# Mutating an antibody Fv against a DUF6894 protein

One valine, set in a strand of the DUF6894 domain-containing protein from Salinarimonas soli, touched three different loops of the starting antibody Fv. Nobody measured binding here: all structures and outcomes came from a structure prediction model.

Target: MCAYRFHCTNGTDLVVDETGHMIELESDLSDRAADVALEVLLRFPITDLSAWLVTVQDGDGRQVDVIGFDELLDLACRKPRVLATFGHGQQEAHAPGA

Starting Fv: VH: DVKLVESGGGLVKPGGSLKLSCAASGFTFSDYFFSWVRQTPEKRLEWVAIIGPILGRTYYSDSVKGRFTISRDNAKNTLYLQMSSLKSEDTAMYYCTRDDVDLLGPKGFDYWGQGTSVTVSS VL: DIQMTQSPASLSASVGETVTITCRASGNINNQLAWYQQKQGKSPQLLVYNANTLEDGVPSRFSGSGSGTQYSLKINSLQPEDFGSYYCQHNFFLLRTFGGGTKLEIK

Computed backbone of the complex, before any changes:
Amino acid sequence: MCAYRFHCTNGTDLVVDETGHMIELESDLSDRAADVALEVLLRFPITDLSAWLVTVQDGDGRQVDVIGFDELLDLACRKPRVLATFGHGQQEAHAPGA
Amino acid sequence: DVKLVESGGGLVKPGGSLKLSCAASGFTFSDYFFSWVRQTPEKRLEWVAIIGPILGRTYYSDSVKGRFTISRDNAKNTLYLQMSSLKSEDTAMYYCTRDDVDLLGPKGFDYWGQGTSVTVSS
Amino acid sequence: DIQMTQSPASLSASVGETVTITCRASGNINNQLAWYQQKQGKSPQLLVYNANTLEDGVPSRFSGSGSGTQYSLKINSLQPEDFGSYYCQHNFFLLRTFGGGTKLEIK
């Protein structure tokens, strides 16, 4: 089980994952990225969805994956799961610059 | 010193197959994203494919999707490009590149090999 | 896909002159743009990333600028080693596209 951070960006604006997520299996990284992307979309008025990515950072600060929001939304539609609701979770450290 | 050395290029007939290799040294191979980039005889540069670390997530240009497969062997510090159903427009110098990615996404190709030449001709 | 239109296709200049090469994207690329230099018979080399950040070891006479869909590479006080080809490339959404290139020749 390792800590990963799931930042969302359009290349200039950044939604920082300040606390990170503990991931037991590396195969779960894509599902967590999808959950983070959905939370960002519900939280912020993003108008150019196709420009947004999740950048995944490991505990050593290295970038280990990059996934487009469009791919993540396709993944979320294929798997039934509880969508995150907007709330006061520990991952809402600050608003994106957009 | 960061070093990328491509091999496996050559002359191949249309419809044929070829597998390119890229040997890497001077850095921790398993930590990095890699891309293949090709340069046509007309000197145009074209990105071909990317592979990430950890999950090995891949993306392809539309011109090669379904015909080419990028892969990596972290134990051998080697990147591969399996090319199939080759066409004359695949004729190019093929470069192995280290793809620099930060928290804002991909930045560019910070190291390039010297290239390996592929010619698709009847 | 976002297309990159690079101009001019070729450019002649003398040592000591200042030149500007431009790239236009068909859609907003949010400063996710790189510039490369390719000298005769060599591999391309990264000069600029994120539109305006110089790669380590690149002389300060190079500068990148622009935003949105319009970007430029400026080379102040050309040196003999600056002649060659220049390419822009966007990094927007993992699907990279290069400009057509600019061949910079000695006048």

That valine was V66. Antibody residues are marked VH or VL, unmarked residues are the target's, and numbering is sequential along each chain. Each trial made one mutation in the parent sequence, meaning the best design so far.

Trial 1. VH L103->P changed a CDR-H3 leucine that rested against L14 and hydrogen-bonded to T55 through its backbone. With this mutation, the complex was predicted to form far less readily. Proline kept both contacts, so they did not explain the drop, though its ring may have strained the loop.

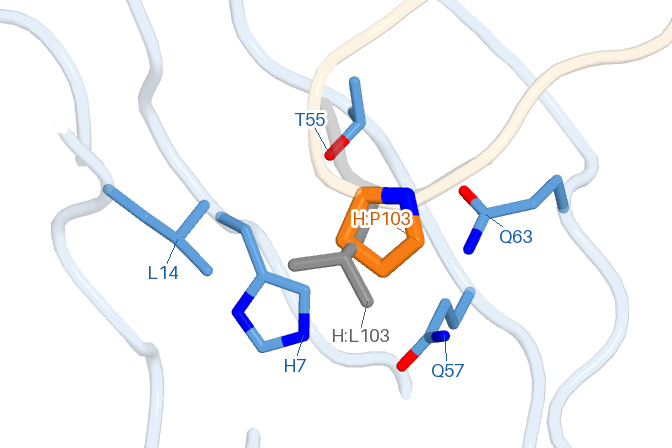
VH L103->P, with the old side chain gray, the new one orange, and target residues H7, L14, T55, Q57 and Q63 blue. Only one of the repeated predictions is pictured each time, with dashes for its possible hydrogen bonds; the text counts only contacts that most of the models share.

Trial 2. VH G108->T added a side chain at a CDR-H3 position with no stable target contact. The model estimated that this greatly diminished binding. It could not place the variant reliably, perhaps because threonine disturbed the loop's shape in this sequence.

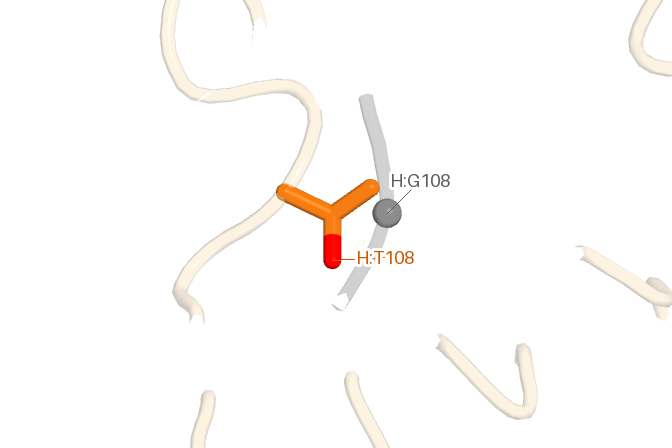
VH G108->T, with no target residue close enough to draw.

Trial 3. VH Y59->L replaced a CDR-H2 tyrosine that lay against E71 and hydrogen-bonded to both E71 and the V66 backbone. The prediction amounted to a neutral change, and the parent sequence stayed. Leucine made no lasting contact, but VH R57 picked up a bond to the V66 backbone, which may have compensated.

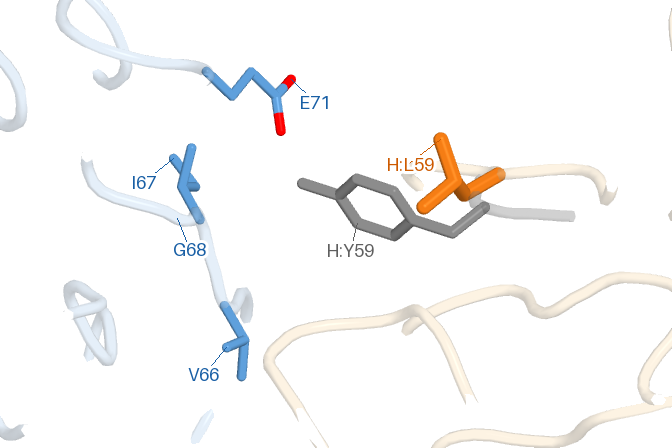
VH Y59->L beside V66, I67, G68 and E71.

Trial 4. VL R96->Q removed the charge of a CDR-L3 arginine that had no regular contact with the target. Compared with the parent sequence, it produced tighter predicted binding and was carried forward. Glutamine also stayed off the target, but VL F92 reached L53, VL Q32 replaced VL N30 in bonding to the N10 backbone, and VL L94 left V66. The benefit was probably indirect, through resettled VL loops.

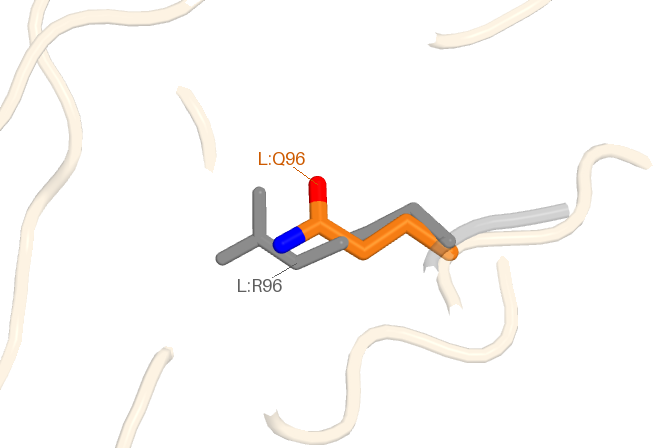
VL R96->Q, with no target residue in drawing range.

Trial 5. VH L104->I altered a CDR-H3 leucine that sat against G11 and L14. In the model, this made the antibody bind far worse. Isoleucine only grazed T9 and G11, and VL F92 lost A51. Branching nearer the backbone probably kept the side chain from lying snugly along this target loop.

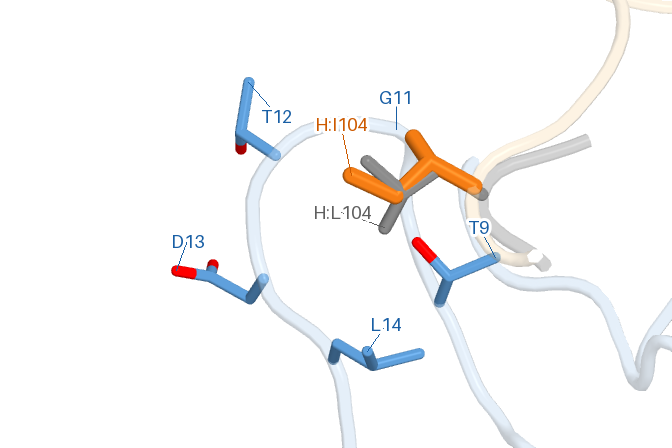
VH L104->I beside T9, G11, T12, D13 and L14.

Trial 6. VH L103->F put an aromatic ring in place of the leucine, which now touched H7 as well as L14 and retained its backbone bond to T55. The resulting complex was expected to form far less readily. Phenylalanine held L14 and T55 but lost H7. Together with the proline result, this suggested that leucine's shape mattered beyond its hydrophobicity.

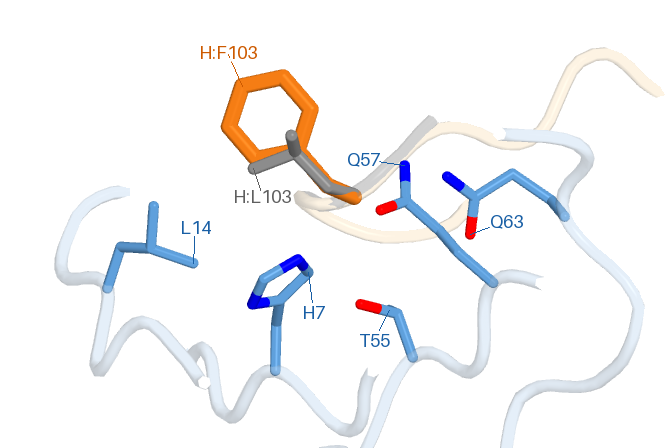
VH L103->F beside H7, L14, T55, Q57 and Q63.

Trial 7. VH D100->E lengthened a CDR-H3 aspartate that made no persistent target contact. The model estimated that this boosted binding, and the mutation joined the parent sequence. No contacts changed to explain the gain. Glutamate's longer reach may have suited interactions within the antibody.

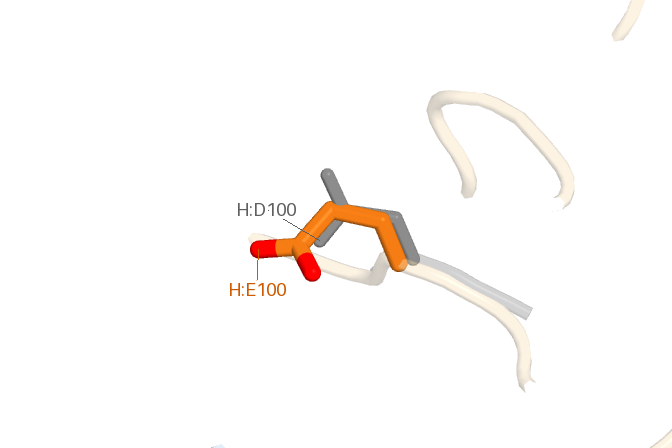
VH D100->E, with no target residue near enough to show.

Trial 8. VH K107->L exchanged a CDR-H3 lysine, also without a stable target contact, for a hydrophobic residue. The predicted result was a setback. Leucine gained no contact, leaving the cause unclear, though lysine's charge may have helped balance the loop's acidic residues.

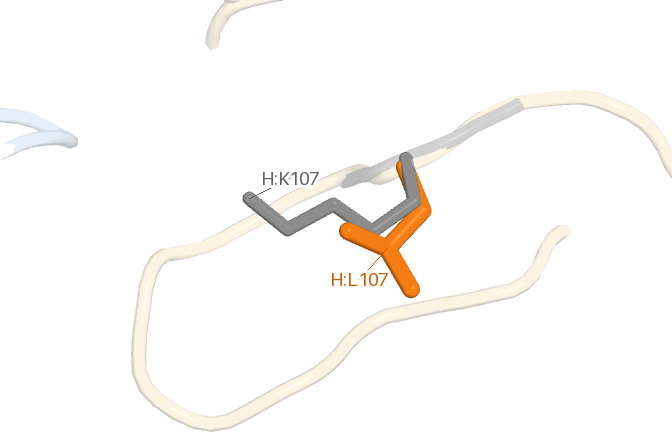
VH K107->L, with no target residue in drawing range.

Trial 9. VH G108->T was tried on the current parent sequence, where the glycine still had no lasting target contact. Against that parent, it produced tighter predicted binding and was kept. Threonine did not engage the target, but VH P106 settled onto V66, while VH D31 lost its packing against R62 and VL F93 left I67. Since the same mutation fared far worse in trial 2, VL R96->Q, VH D100->E or both had apparently changed what the loop could accommodate.

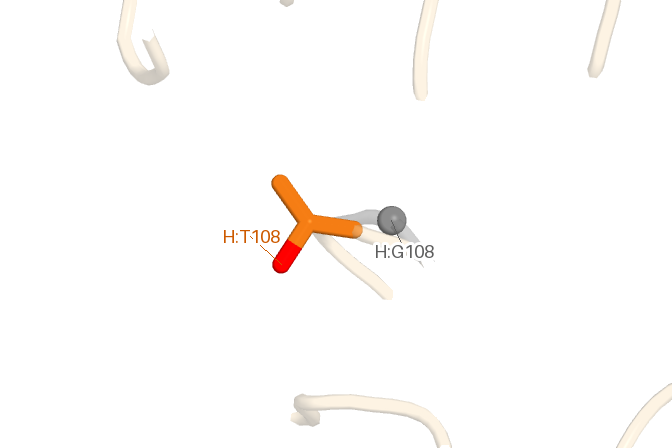
VH G108->T, with no target residue close enough to draw.

Trial 10. VL L94->I changed a CDR-L3 leucine that no longer touched the target consistently. The antibody was predicted to bind about as well, so the mutation was not kept. Isoleucine reached L53 and V66, but VL F92 lost N10 and G11, and VL F93 traded V66 for A51 and W52. Gains and losses may have cancelled.

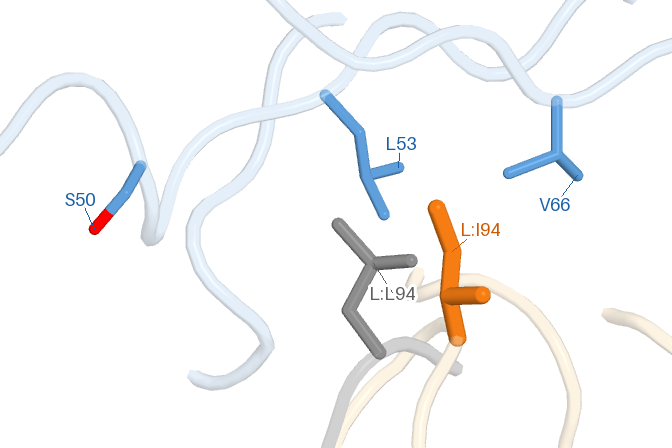
VL L94->I beside S50, L53 and V66.

Trial 11. VH R57->N replaced a CDR-H2 arginine that formed salt bridges with D65 and E71, hydrogen-bonded to S30 and leaned on D65 and I67. With asparagine, the modelled complex formed far less readily. The new residue touched and hydrogen-bonded to D65 alone. A short, neutral side chain probably could not stand in for a long, positive one spanning both acids.

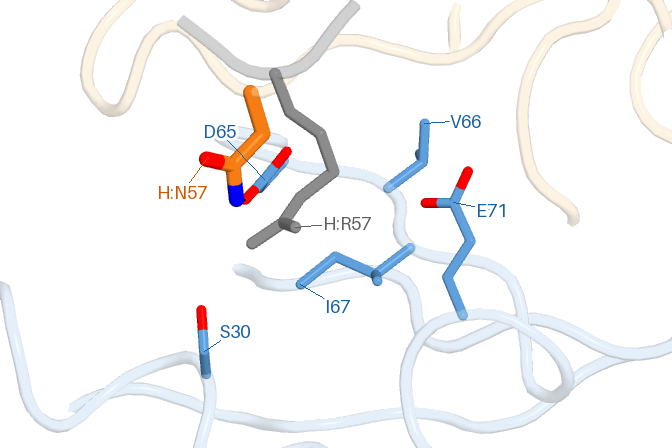
VH R57->N beside S30, D65, V66, I67 and E71.

Trial 12. VH P106->V swapped out the CDR-H3 proline resting on V66. The model estimated little change in binding, and the parent sequence stood. Valine lost that contact, and some packing went elsewhere, but a new hydrogen bond from the VH V101 backbone to Q63 may have offset this.

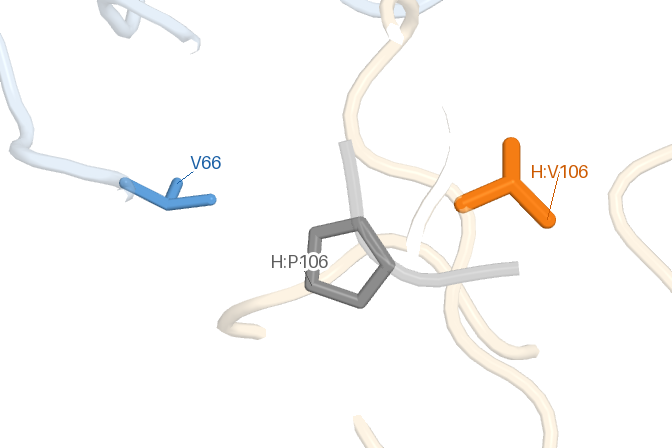
VH P106->V beside V66.

Trial 13. VH G105->V enlarged a CDR-H3 glycine that just brushed T55. The computed outcome was a large setback. No dependable arrangement of the complex emerged, so new contacts could not be read. The loop may have needed glycine's small size or its unusual backbone freedom.

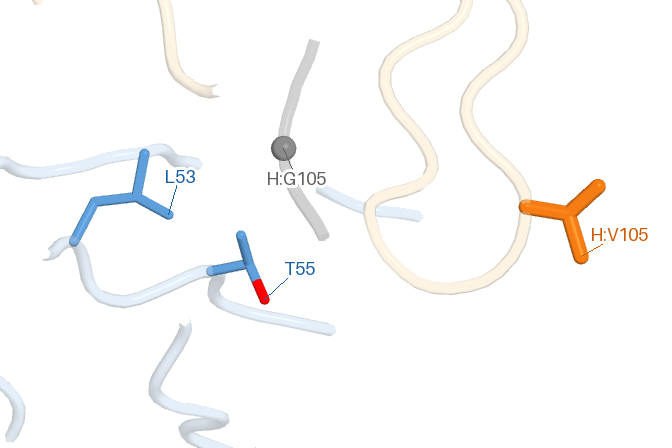
VH G105->V near L53 and T55, with the variant laid onto the earlier design's pose.

Trial 14. VL F92->Y added a hydroxyl to a CDR-L3 ring that touched N10, G11, A51 and L53. Predicted binding was roughly equivalent to that of the parent sequence, which was retained. Tyrosine kept only A51, suggesting that the other contacts contributed little.

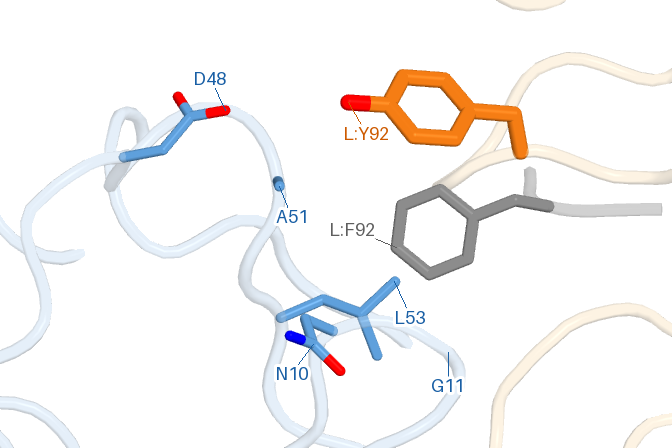
VL F92->Y beside N10, G11, D48, A51 and L53.

Trial 15. VL F93->Y made the same change to the neighbouring ring, which lay against L53, V66 and G68. The modelled antibody bound much as before, and phenylalanine stayed. Tyrosine held L53 and G68, left V66 and gained S50, A51 and W52, while VL F92 lost N10 and G11. This patch seemed to accept either ring.

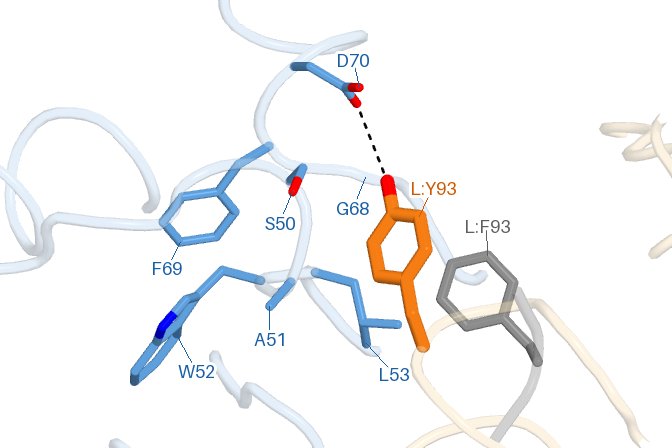
VL F93->Y near S50, A51, W52, L53 and G68, with the old binder laid onto the new pose.

Trial 16. VH P53->S replaced a CDR-H2 proline that pressed against V64. With serine there, the complex was predicted to form far less readily. Serine hydrogen-bonded to the V64 backbone, and VH I54 and VH L55 gained backbone bonds to V64 and D65, respectively. Because such bonds replace ones to water, they may have been poor compensation for proline's rigidity and nonpolar packing.

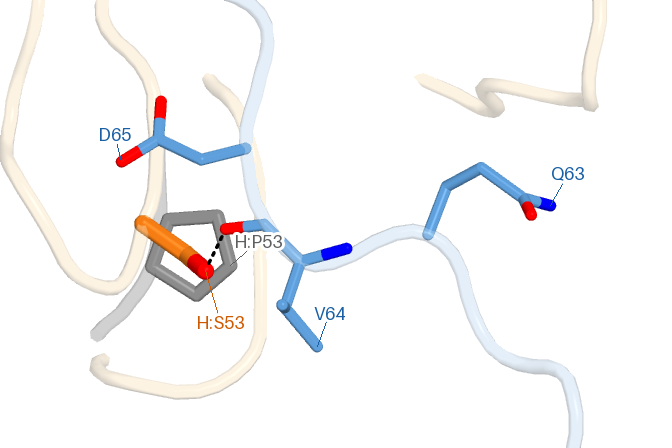
VH P53->S beside Q63, V64 and D65.

Trial 17. VH F33->Y added a hydroxyl to the CDR-H1 ring lying across Q63, V64, D65 and V66. The model estimated that this sharply diminished binding. Tyrosine hydrogen-bonded to Q63 but packed only against V66, while VH P53 lost V64 and VH I54 lost Y4 and E26. Accommodating the hydroxyl probably shifted the ring and loosened CDR-H2.

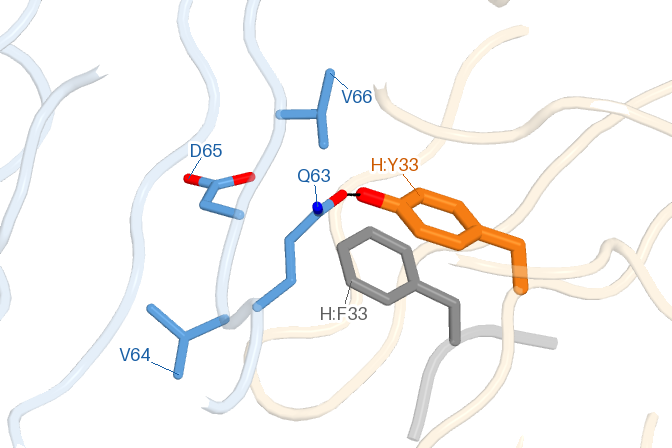
VH F33->Y beside Q63, V64, D65 and V66.

The best design was the one from trial 9, carrying VL R96->Q, VH D100->E and VH G108->T. It was predicted to bind far better than the start, with a confidently modelled interface.

Final Fv: VH: DVKLVESGGGLVKPGGSLKLSCAASGFTFSDYFFSWVRQTPEKRLEWVAIIGPILGRTYYSDSVKGRFTISRDNAKNTLYLQMSSLKSEDTAMYYCTRDEVDLLGPKTFDYWGQGTSVTVSS VL: DIQMTQSPASLSASVGETVTITCRASGNINNQLAWYQQKQGKSPQLLVYNANTLEDGVPSRFSGSGSGTQYSLKINSLQPEDFGSYYCQHNFFLLQTFGGGTKLEIK

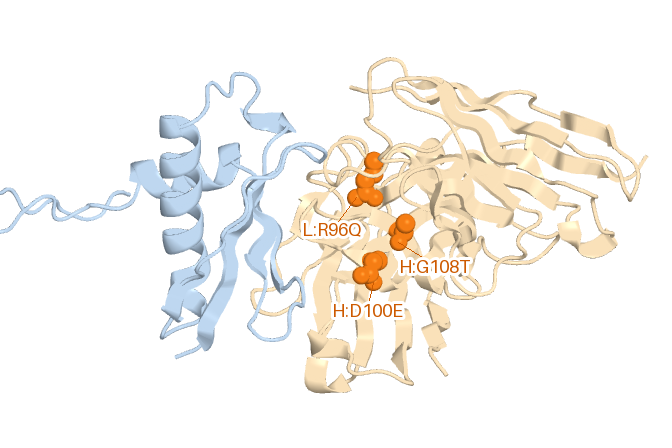
The final complex, with the target pale blue, the antibody pale orange and the mutated side chains as orange spheres.

For this target, the predictions favored nonpolar rings against the stretch from Q63 to V66, with phenylalanine at VH 33 and proline at VH 53, plus an arginine at VH 57 to bridge D65 and E71. In CDR-H3 they favored leucines at VH 103 and VH 104 against L14, glycine at VH 105, and lysine over leucine at VH 107. Reshaping those leucines, enlarging that glycine or trading the VH rings' packing for hydrogen bonds were changes to avoid.

The model was more tolerant at VL 92 and VL 93, where phenylalanine or tyrosine served, and accepted the substitutions tried at VH 59, VH 106 and VL 94. Its gains all came from residues without stable target contacts: glutamine at VL 96, glutamate at VH 100 and, once those were present, threonine at VH 108. The predictions therefore favored preserving the main contact residues and tuning the loop positions behind them.